The target is a DUF4398 domain-containing protein from Duganella.

Target sequence: MKTKTLMMSALFSMISAAAFAQNPVAQDSREIKHDNAVIAVKKGEVAAGKQQLQAEHQETKALAHAEHQALKKGDVVQAKQLDQARHDEQHAMQQQKQAIKHDKKVIARHRVDKHEAQIAREEDKLKHEHEAGKI

Starting binder sequence: DEEEEEEKKEKKEEKKDKVKDKLDKKQDELDKIRDKFLKLLDKALAAAEAAGGGSSKAAKIVSILIDLIISVLIFNLKAHTFFDDQMDKVMNAD

Backbone model:
Amino acid sequence: MKTKTLMMSALFSMISAAAFAQNPVAQDSREIKHDNAVIAVKKGEVAAGKQQLQAEHQETKALAHAEHQALKKGDVVQAKQLDQARHDEQHAMQQQKQAIKHDKKVIARHRVDKHEAQIAREEDKLKHEHEAGKI
Amino acid sequence: DEEEEEEKKEKKEEKKDKVKDKLDKKQDELDKIRDKFLKLLDKALAAAEAAGGGSSKAAKIVSILIDLIISVLIFNLKAHTFFDDQMDKVMNAD
């Protein structure tokens, strides 16, 4: 990396930060848009995860029914194989539940961020109107 | 209106999630019991092989034990199925 390039990148970053500070309503609006985009993506992941959970739940029911039939026949080898498969499916369901829980936490955090940015935007709009009126 | 409707959906889903967690805990208890009886079944099957099968007194006692263990495992699966059916009701509720 050349020294000139590194110095120009740092200066560009400083100029960009100053430009954002001069237009706080636009910065607040960009934060709201970002929070909405993250929330939308995570809601899609939650919906897909719930569909996967339903499919996994139906599979555990089918495996339990098959295990029951094997036990009734005294086919212990098959019953143990089906019980292991049922446990594996239950483990996959638990992992999916944890992924959904994580996504819901991300949604909740970004909803708070969005709400705070909406308040900040309204305050910045009023401050801007007050300053413009004095000019 | 859209935000209020969204909040209603979230509260409804949170209530469903609490019921699902309770049902999961019940099924976890059943799974612990099943694991113990599967281990007992392994021991009983090993004892039946050691007895050589047939009509000996020891072989008959082990056969009765195996039948009892299988009956417990079947009952455990039936209880698990009951909670699966309760889970279906929660998943399909609006």

All structures here are computed, and each statement about binding is a prediction drawn from a modeled interface rather than a measurement.

Trial 1 makes two replacements in the starting design, the initial baseline: Asp17→Arg in helix 1 and Leu77→Asp in helix 2. Asp17 forms a salt bridge with target Lys104, and Leu77 rests against target Glu67 and His68. Predicted binding is far weaker, and the baseline stays. The complex cannot be modeled reliably, so the new contacts are unknown. Each replacement could bring like charges together, Arg17 with Lys104 and Asp77 with Glu67.

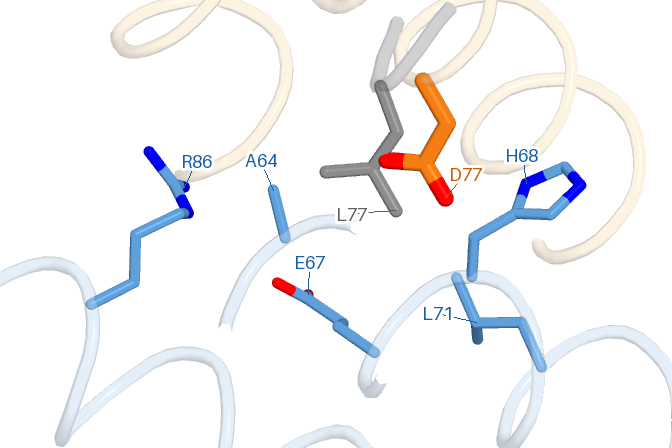
Leu77→Asp, with the old side chain in gray, the new one in orange and target Ala64, Glu67, His68, Leu71 and Arg86 in blue. The close-ups each come from a single predicted structure, whose polar contacts are dashed; only those that persist from model to model count as bonds in the text.

Trial 2 pairs His80→Asp with Met91→Asp, both in helix 2. His80 hydrogen-bonds to target Gln90, and Met91 lies against target His57. Predicted binding is essentially unchanged, and neither replacement is kept. Asp80 only grazes target Ala64 and Arg86, while Asp91 makes no lasting contact, which suggests that both original interactions are dispensable.

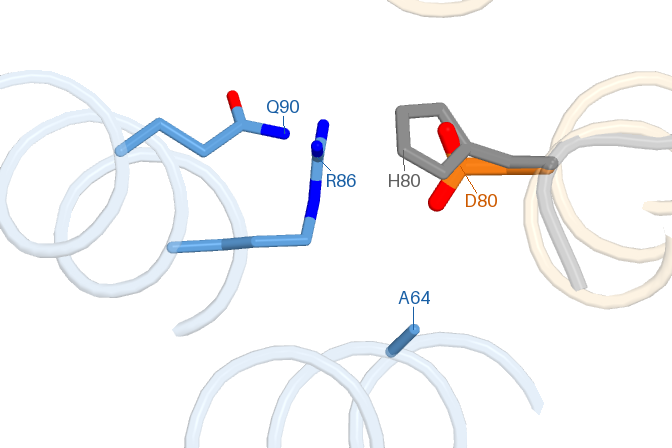
His80→Asp, shown with target Ala64, Arg86 and Gln90.

Trial 3 combines Leu77→Lys, at the contact with target Glu67 and His68, and Met91→Thr, at the contact with target His57. The pair is expected to hurt and is dropped. Lys77 meets target Ala64 and His68 but brings its positive charge near target Arg86. Thr91 just brushes target Gln54, and binder Glu6 loses its salt bridge to target Arg111. Since position 91 tolerates aspartate in trial 2, the lysine is the likelier cause.

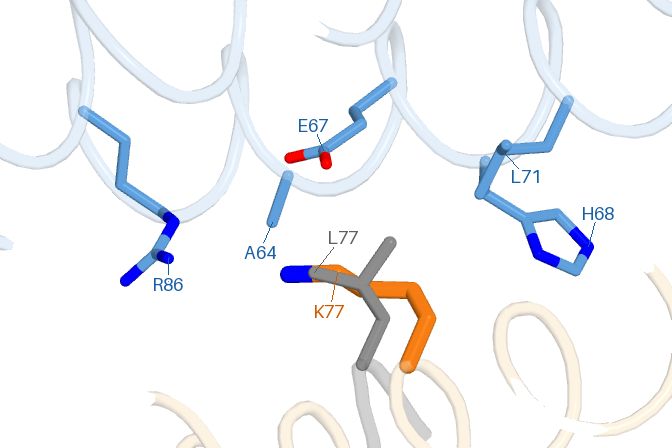
Leu77→Lys, shown with target Ala64, Glu67, His68, Leu71 and Arg86.

Trial 4 introduces Asp31→Glu in helix 1 and Lys78→Ala in helix 2. Asp31 pairs with target Arg86, and Lys78 leans on target His68. The variant is expected to bind about as well as the baseline, which stands. Glu31 trades the salt bridge for packing and a hydrogen bond with target His87, and Ala78 falls out of contact. Around target Val76, binder Leu41 and Leu45 disengage as Ile70 moves in, so gains and losses may balance.

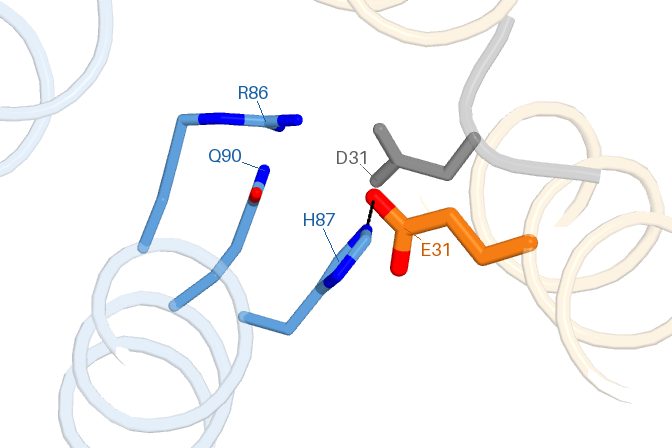
Asp31→Glu, shown with target Arg86, His87 and Gln90.

Trial 5 tests Thr81→Met, at a helix 2 position with no consistent target contact. This design is expected to be a stronger binder and becomes the baseline. Met81 settles against target Ala64, His65 and His68. The longer, nonpolar side chain probably covers surface that threonine cannot reach, enough to outweigh a lost salt bridge between binder Asp85 and target Lys61.

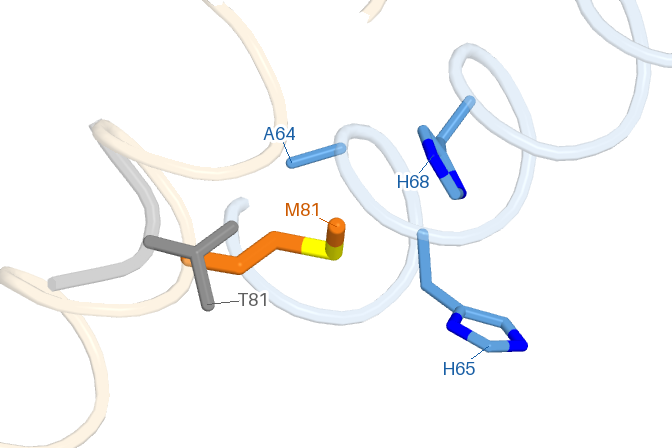
Thr81→Met, shown with target Ala64, His65 and His68.

Trial 6 makes Asp35→Ser in helix 1 and Met87→Ser in helix 2. Asp35 sits near the like charge of target Asp83, and Met87 contacts target His57. Predicted binding hardly moves, so the baseline is retained. Ser35 has no regular partner, and Ser87 only skims His57. Either both effects are small, or relief from repulsion offsets the lost packing.

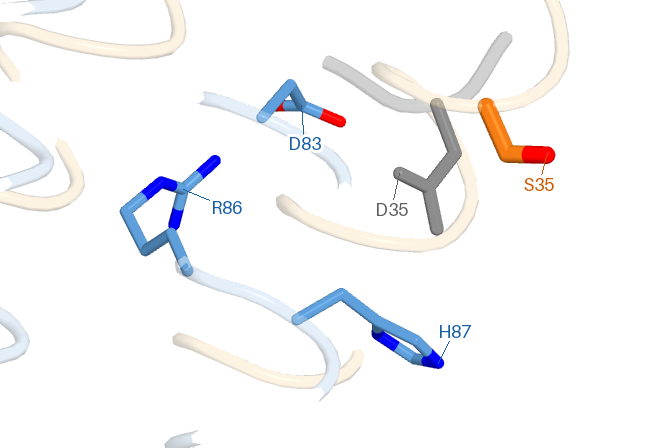
Asp35→Ser, shown with target Asp83, Arg86 and His87.

Trial 7 replaces two acidic residues in helix 1, through Glu13→Ser and Asp35→Ile. Glu13 forms a salt bridge with target Lys50, and Asp35 neighbors target Asp83. The pair is expected neither to help nor to hurt, and is set aside. Ser13 makes glancing contact with target Lys104, and Ile35 does not engage the target. The bridge from binder Asp31 to target Arg86 also disappears, suggesting that some exposed ion pairs contribute little individually.

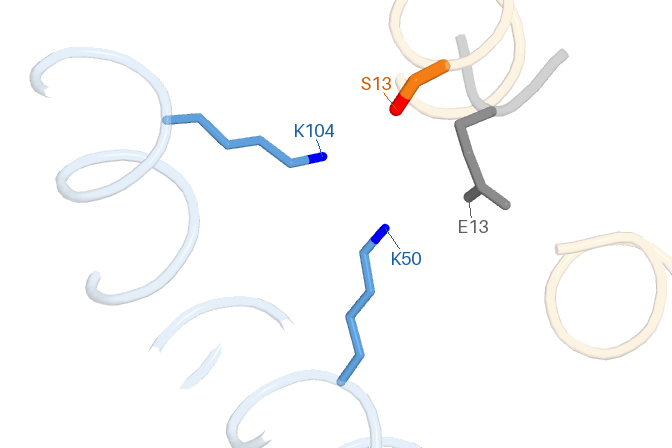
Glu13→Ser, shown with target Lys50 and Lys104.

Trial 8 tests Glu6→Met near the start of helix 1, where the glutamate pairs with target Lys43 and Arg111. Predicted binding stays level, and Glu6 remains. Met6 merely brushes Arg111, while binder Arg34 gains contact with target His87 and Met91 with target Leu53. The lost salt bridges lie at the edge of the interface, where competition from water plausibly limits their value.

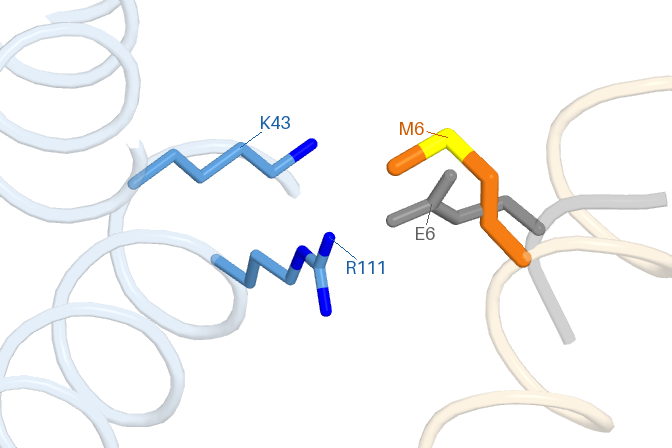
Glu6→Met, shown with target Lys43 and Arg111.

Trial 9 lengthens a helix 2 side chain with Asp88→Glu. Asp88 hydrogen-bonds to target His57 and Gln58 and lies against target Lys61, forming a salt bridge. No appreciable change in binding is predicted, and the baseline holds. Glu88 preserves the Gln58 bond and the Lys61 bridge, and now rests against His57. The site appears to accept an acid of either length.

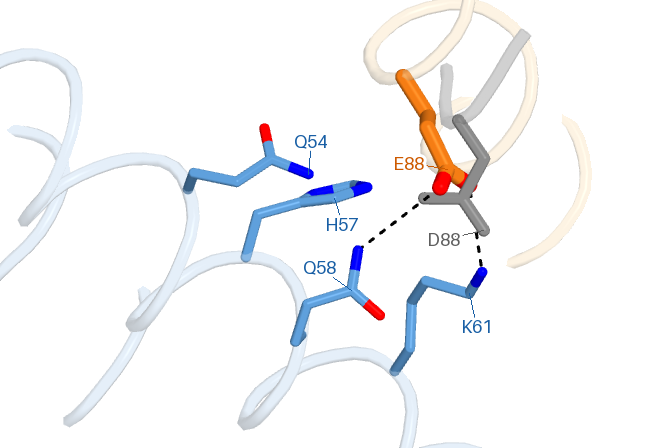
Asp88→Glu, shown with target Gln54, His57, Gln58 and Lys61.

Trial 10 makes Met81→Phe, where the methionine covers target Ala64, His65 and His68. The two designs are expected to bind similarly, and methionine stays. Phe81 contacts the same residues, so what matters here seems to be nonpolar bulk and reach, with no added benefit from a ring.

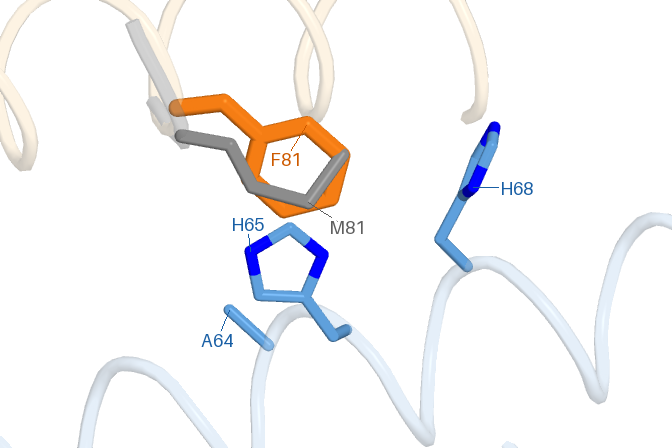
Met81→Phe, shown with target Ala64, His65 and His68.

Trial 11 applies Asp31→Glu alone, at the salt bridge with target Arg86. Predicted binding matches the baseline, which is kept. This time Glu31 maintains the bridge. Together with trial 4, this suggests that the position tolerates either acid and more than one target partner.

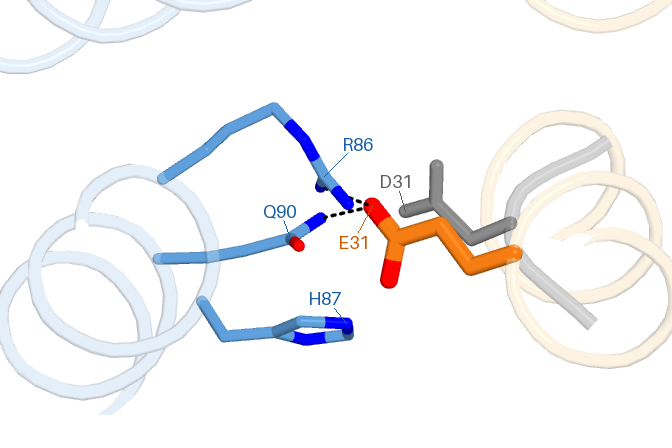
Asp31→Glu, shown with target Arg86, His87 and Gln90.

Trial 12 tests Arg34→Met in helix 1. Arg34 forms a salt bridge with target Asp83, although it also lies near the positive charge of target Arg86. The replacement is expected to hurt and is discarded. Met34 finds no stable partner, and the binder adopts a different pose. Methionine offers length without charge, so the ion pair probably helps to hold the helices in register with the target.

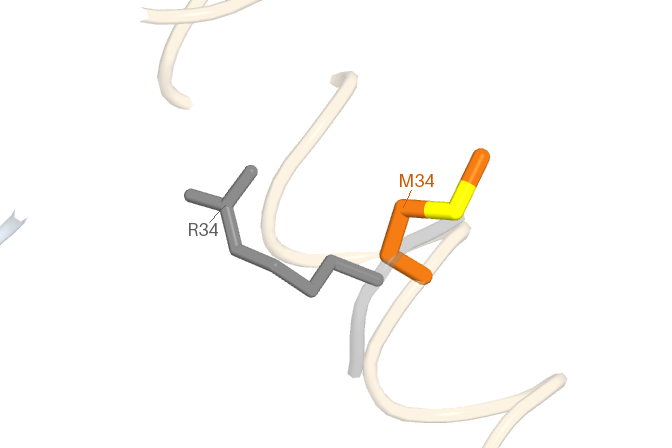
Arg34→Met, with the old binder superimposed on the new pose and no target residue close enough to draw.

Trial 13 introduces Leu77→Met, where the leucine rests on target Glu67 and His68. Predicted binding is stronger, and Met77 joins Met81 in the baseline. The new side chain keeps those contacts and adds target Ala64. A flexible, unbranched chain may fit this surface more closely. Unlike the aspartate and lysine tried here, it also carries no charge to conflict with target Glu67 or Arg86.

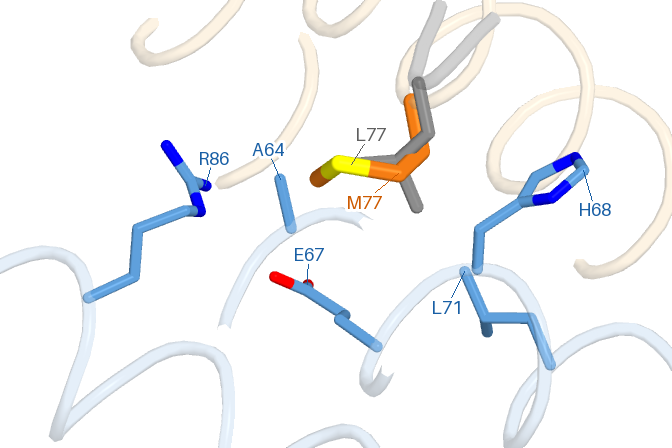
Leu77→Met, shown with target Ala64, Glu67, His68, Leu71 and Arg86.

Trial 14 combines Leu38→Tyr in helix 1 with His80→Ile in helix 2. Leu38 lies against target Asp83, and His80 at this stage hydrogen-bonds to target Arg86. The pair is expected to help, and both replacements are carried forward. Tyr38 spreads across target Lys80 and Asp83 and hydrogen-bonds to target Glu67. Ile80 only grazes Arg86, while binder Ile70 gains contact with target Val76. Tyrosine's ring and hydroxyl plausibly suit this charged surface, but neither replacement is tested alone, so the credit cannot be divided.

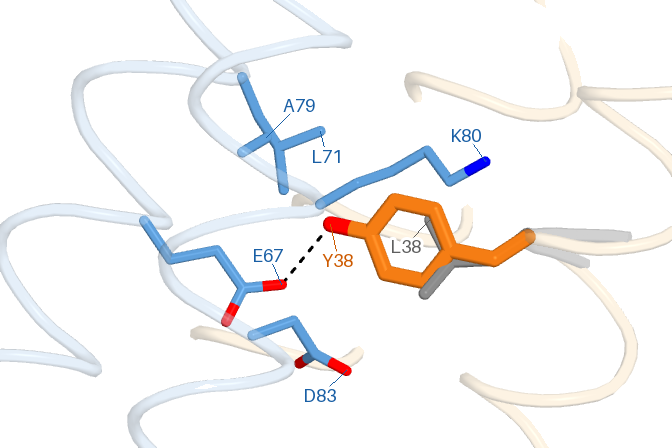
Leu38→Tyr, shown with target Glu67, Leu71, Ala79, Lys80 and Asp83.

Trial 15 makes the adjacent helix 2 replacements Leu73→Arg and Ile74→Asp. Both original residues contact target Leu71, and Ile74 also meets target Lys72. The variant is expected to be a much weaker binder, and the baseline stays. Arg73 turns to target Ala64 and His68, pairing with Glu67 but approaching the like charge of Arg86. Asp74 hydrogen-bonds to His68, which loses its contact with binder Met77. The new polar interactions probably cannot repay the loss of hydrophobic packing around Leu71, even though binder Ile70 now reaches it.

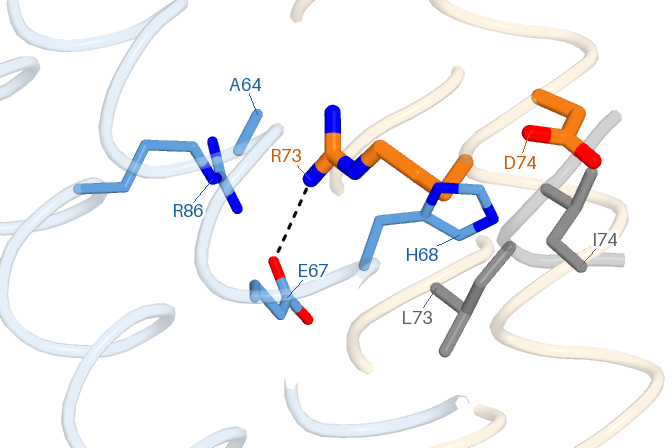
Leu73→Arg and Ile74→Asp, with the old binder superimposed on the new pose, shown with target Ala64, Glu67, His68 and Arg86.

Trial 16 tests Asp35→Ser alone. In the current baseline, Asp35 hydrogen-bonds to target His87 while remaining close to target Asp83. The expected effect on binding is negligible, and aspartate is retained. Ser35 makes no persistent contact, so the lost hydrogen bond and the relieved repulsion may cancel, or both may be minor.

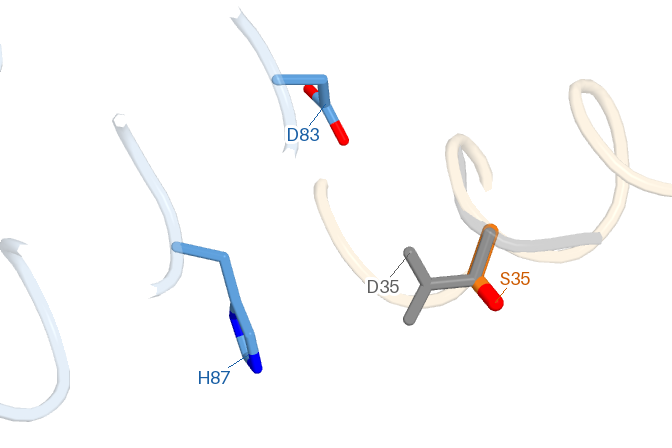
Asp35→Ser, shown with target Asp83 and His87.

Trial 17 repeats Arg34→Met, now with the arginine bridging both target Glu67 and Asp83, still near Arg86. Predicted binding is far weaker, and the replacement is rejected. The pose changes again, leaving Met34 in faint contact with target His115. The larger penalty than in trial 12 is consistent with the arginine having gained a further acidic partner.

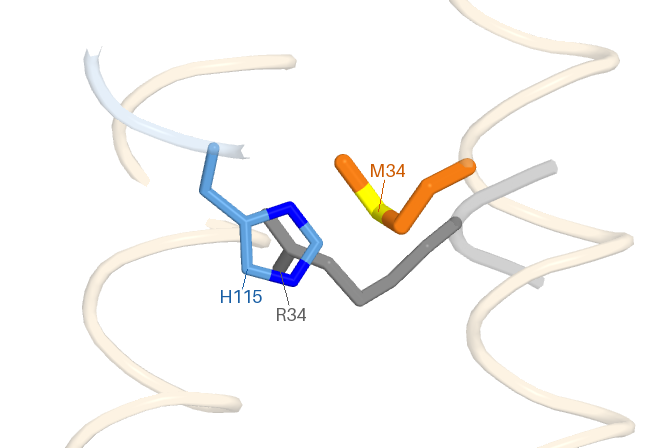
Arg34→Met, with the old binder superimposed on the new pose, shown with target His115.

The best design is the one from trial 14, carrying Leu38→Tyr, Leu77→Met, His80→Ile and Thr81→Met. It is expected to be a far stronger binder than the starting design, and its interface is modeled with confidence.

Final binder sequence: DEEEEEEKKEKKEEKKDKVKDKLDKKQDELDKIRDKFYKLLDKALAAAEAAGGGSSKAAKIVSILIDLIISVLIFNMKAIMFFDDQMDKVMNAD

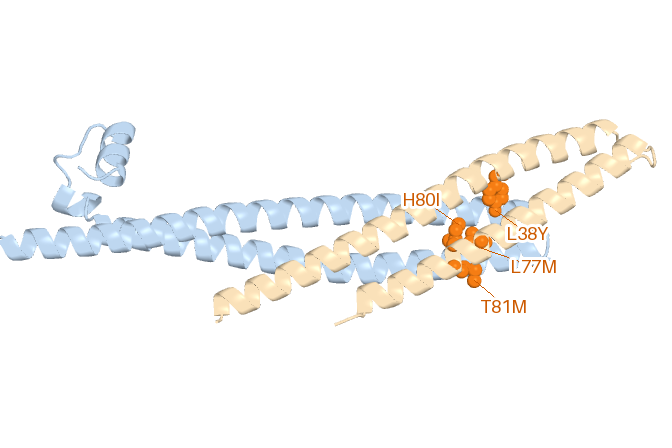
The whole final complex, with the target in pale blue, the binder in pale orange and the side chains that differ from the start as orange spheres.

Against this target, the predictions favor a nonpolar face on binder helix 2, covering the target from Ala64 to Lys72. That means leucine and isoleucine at positions 73 and 74, methionine at 77, and methionine or phenylalanine at 81. On helix 1, they favor Arg34 as an anchor to target Glu67 and Asp83, with Tyr38 nearby, although the tyrosine's predicted benefit is seen only together with Ile80.

Binder acids at 6, 13, 31 and 88 complement positive charges on the target, but the outer ones at 6 and 13 appear replaceable, and 31 and 88 accept either aspartate or glutamate. Positions 35, 78, 80, 87 and 91 also seem tolerant. The changes to avoid are removing the positive charge at 34 and placing charges at 73, 74 or 77, with the caveat that those charged residues are tested only in pairs of replacements. Reversing the charge at 17, opposite target Lys104, is suspect on the same limited evidence.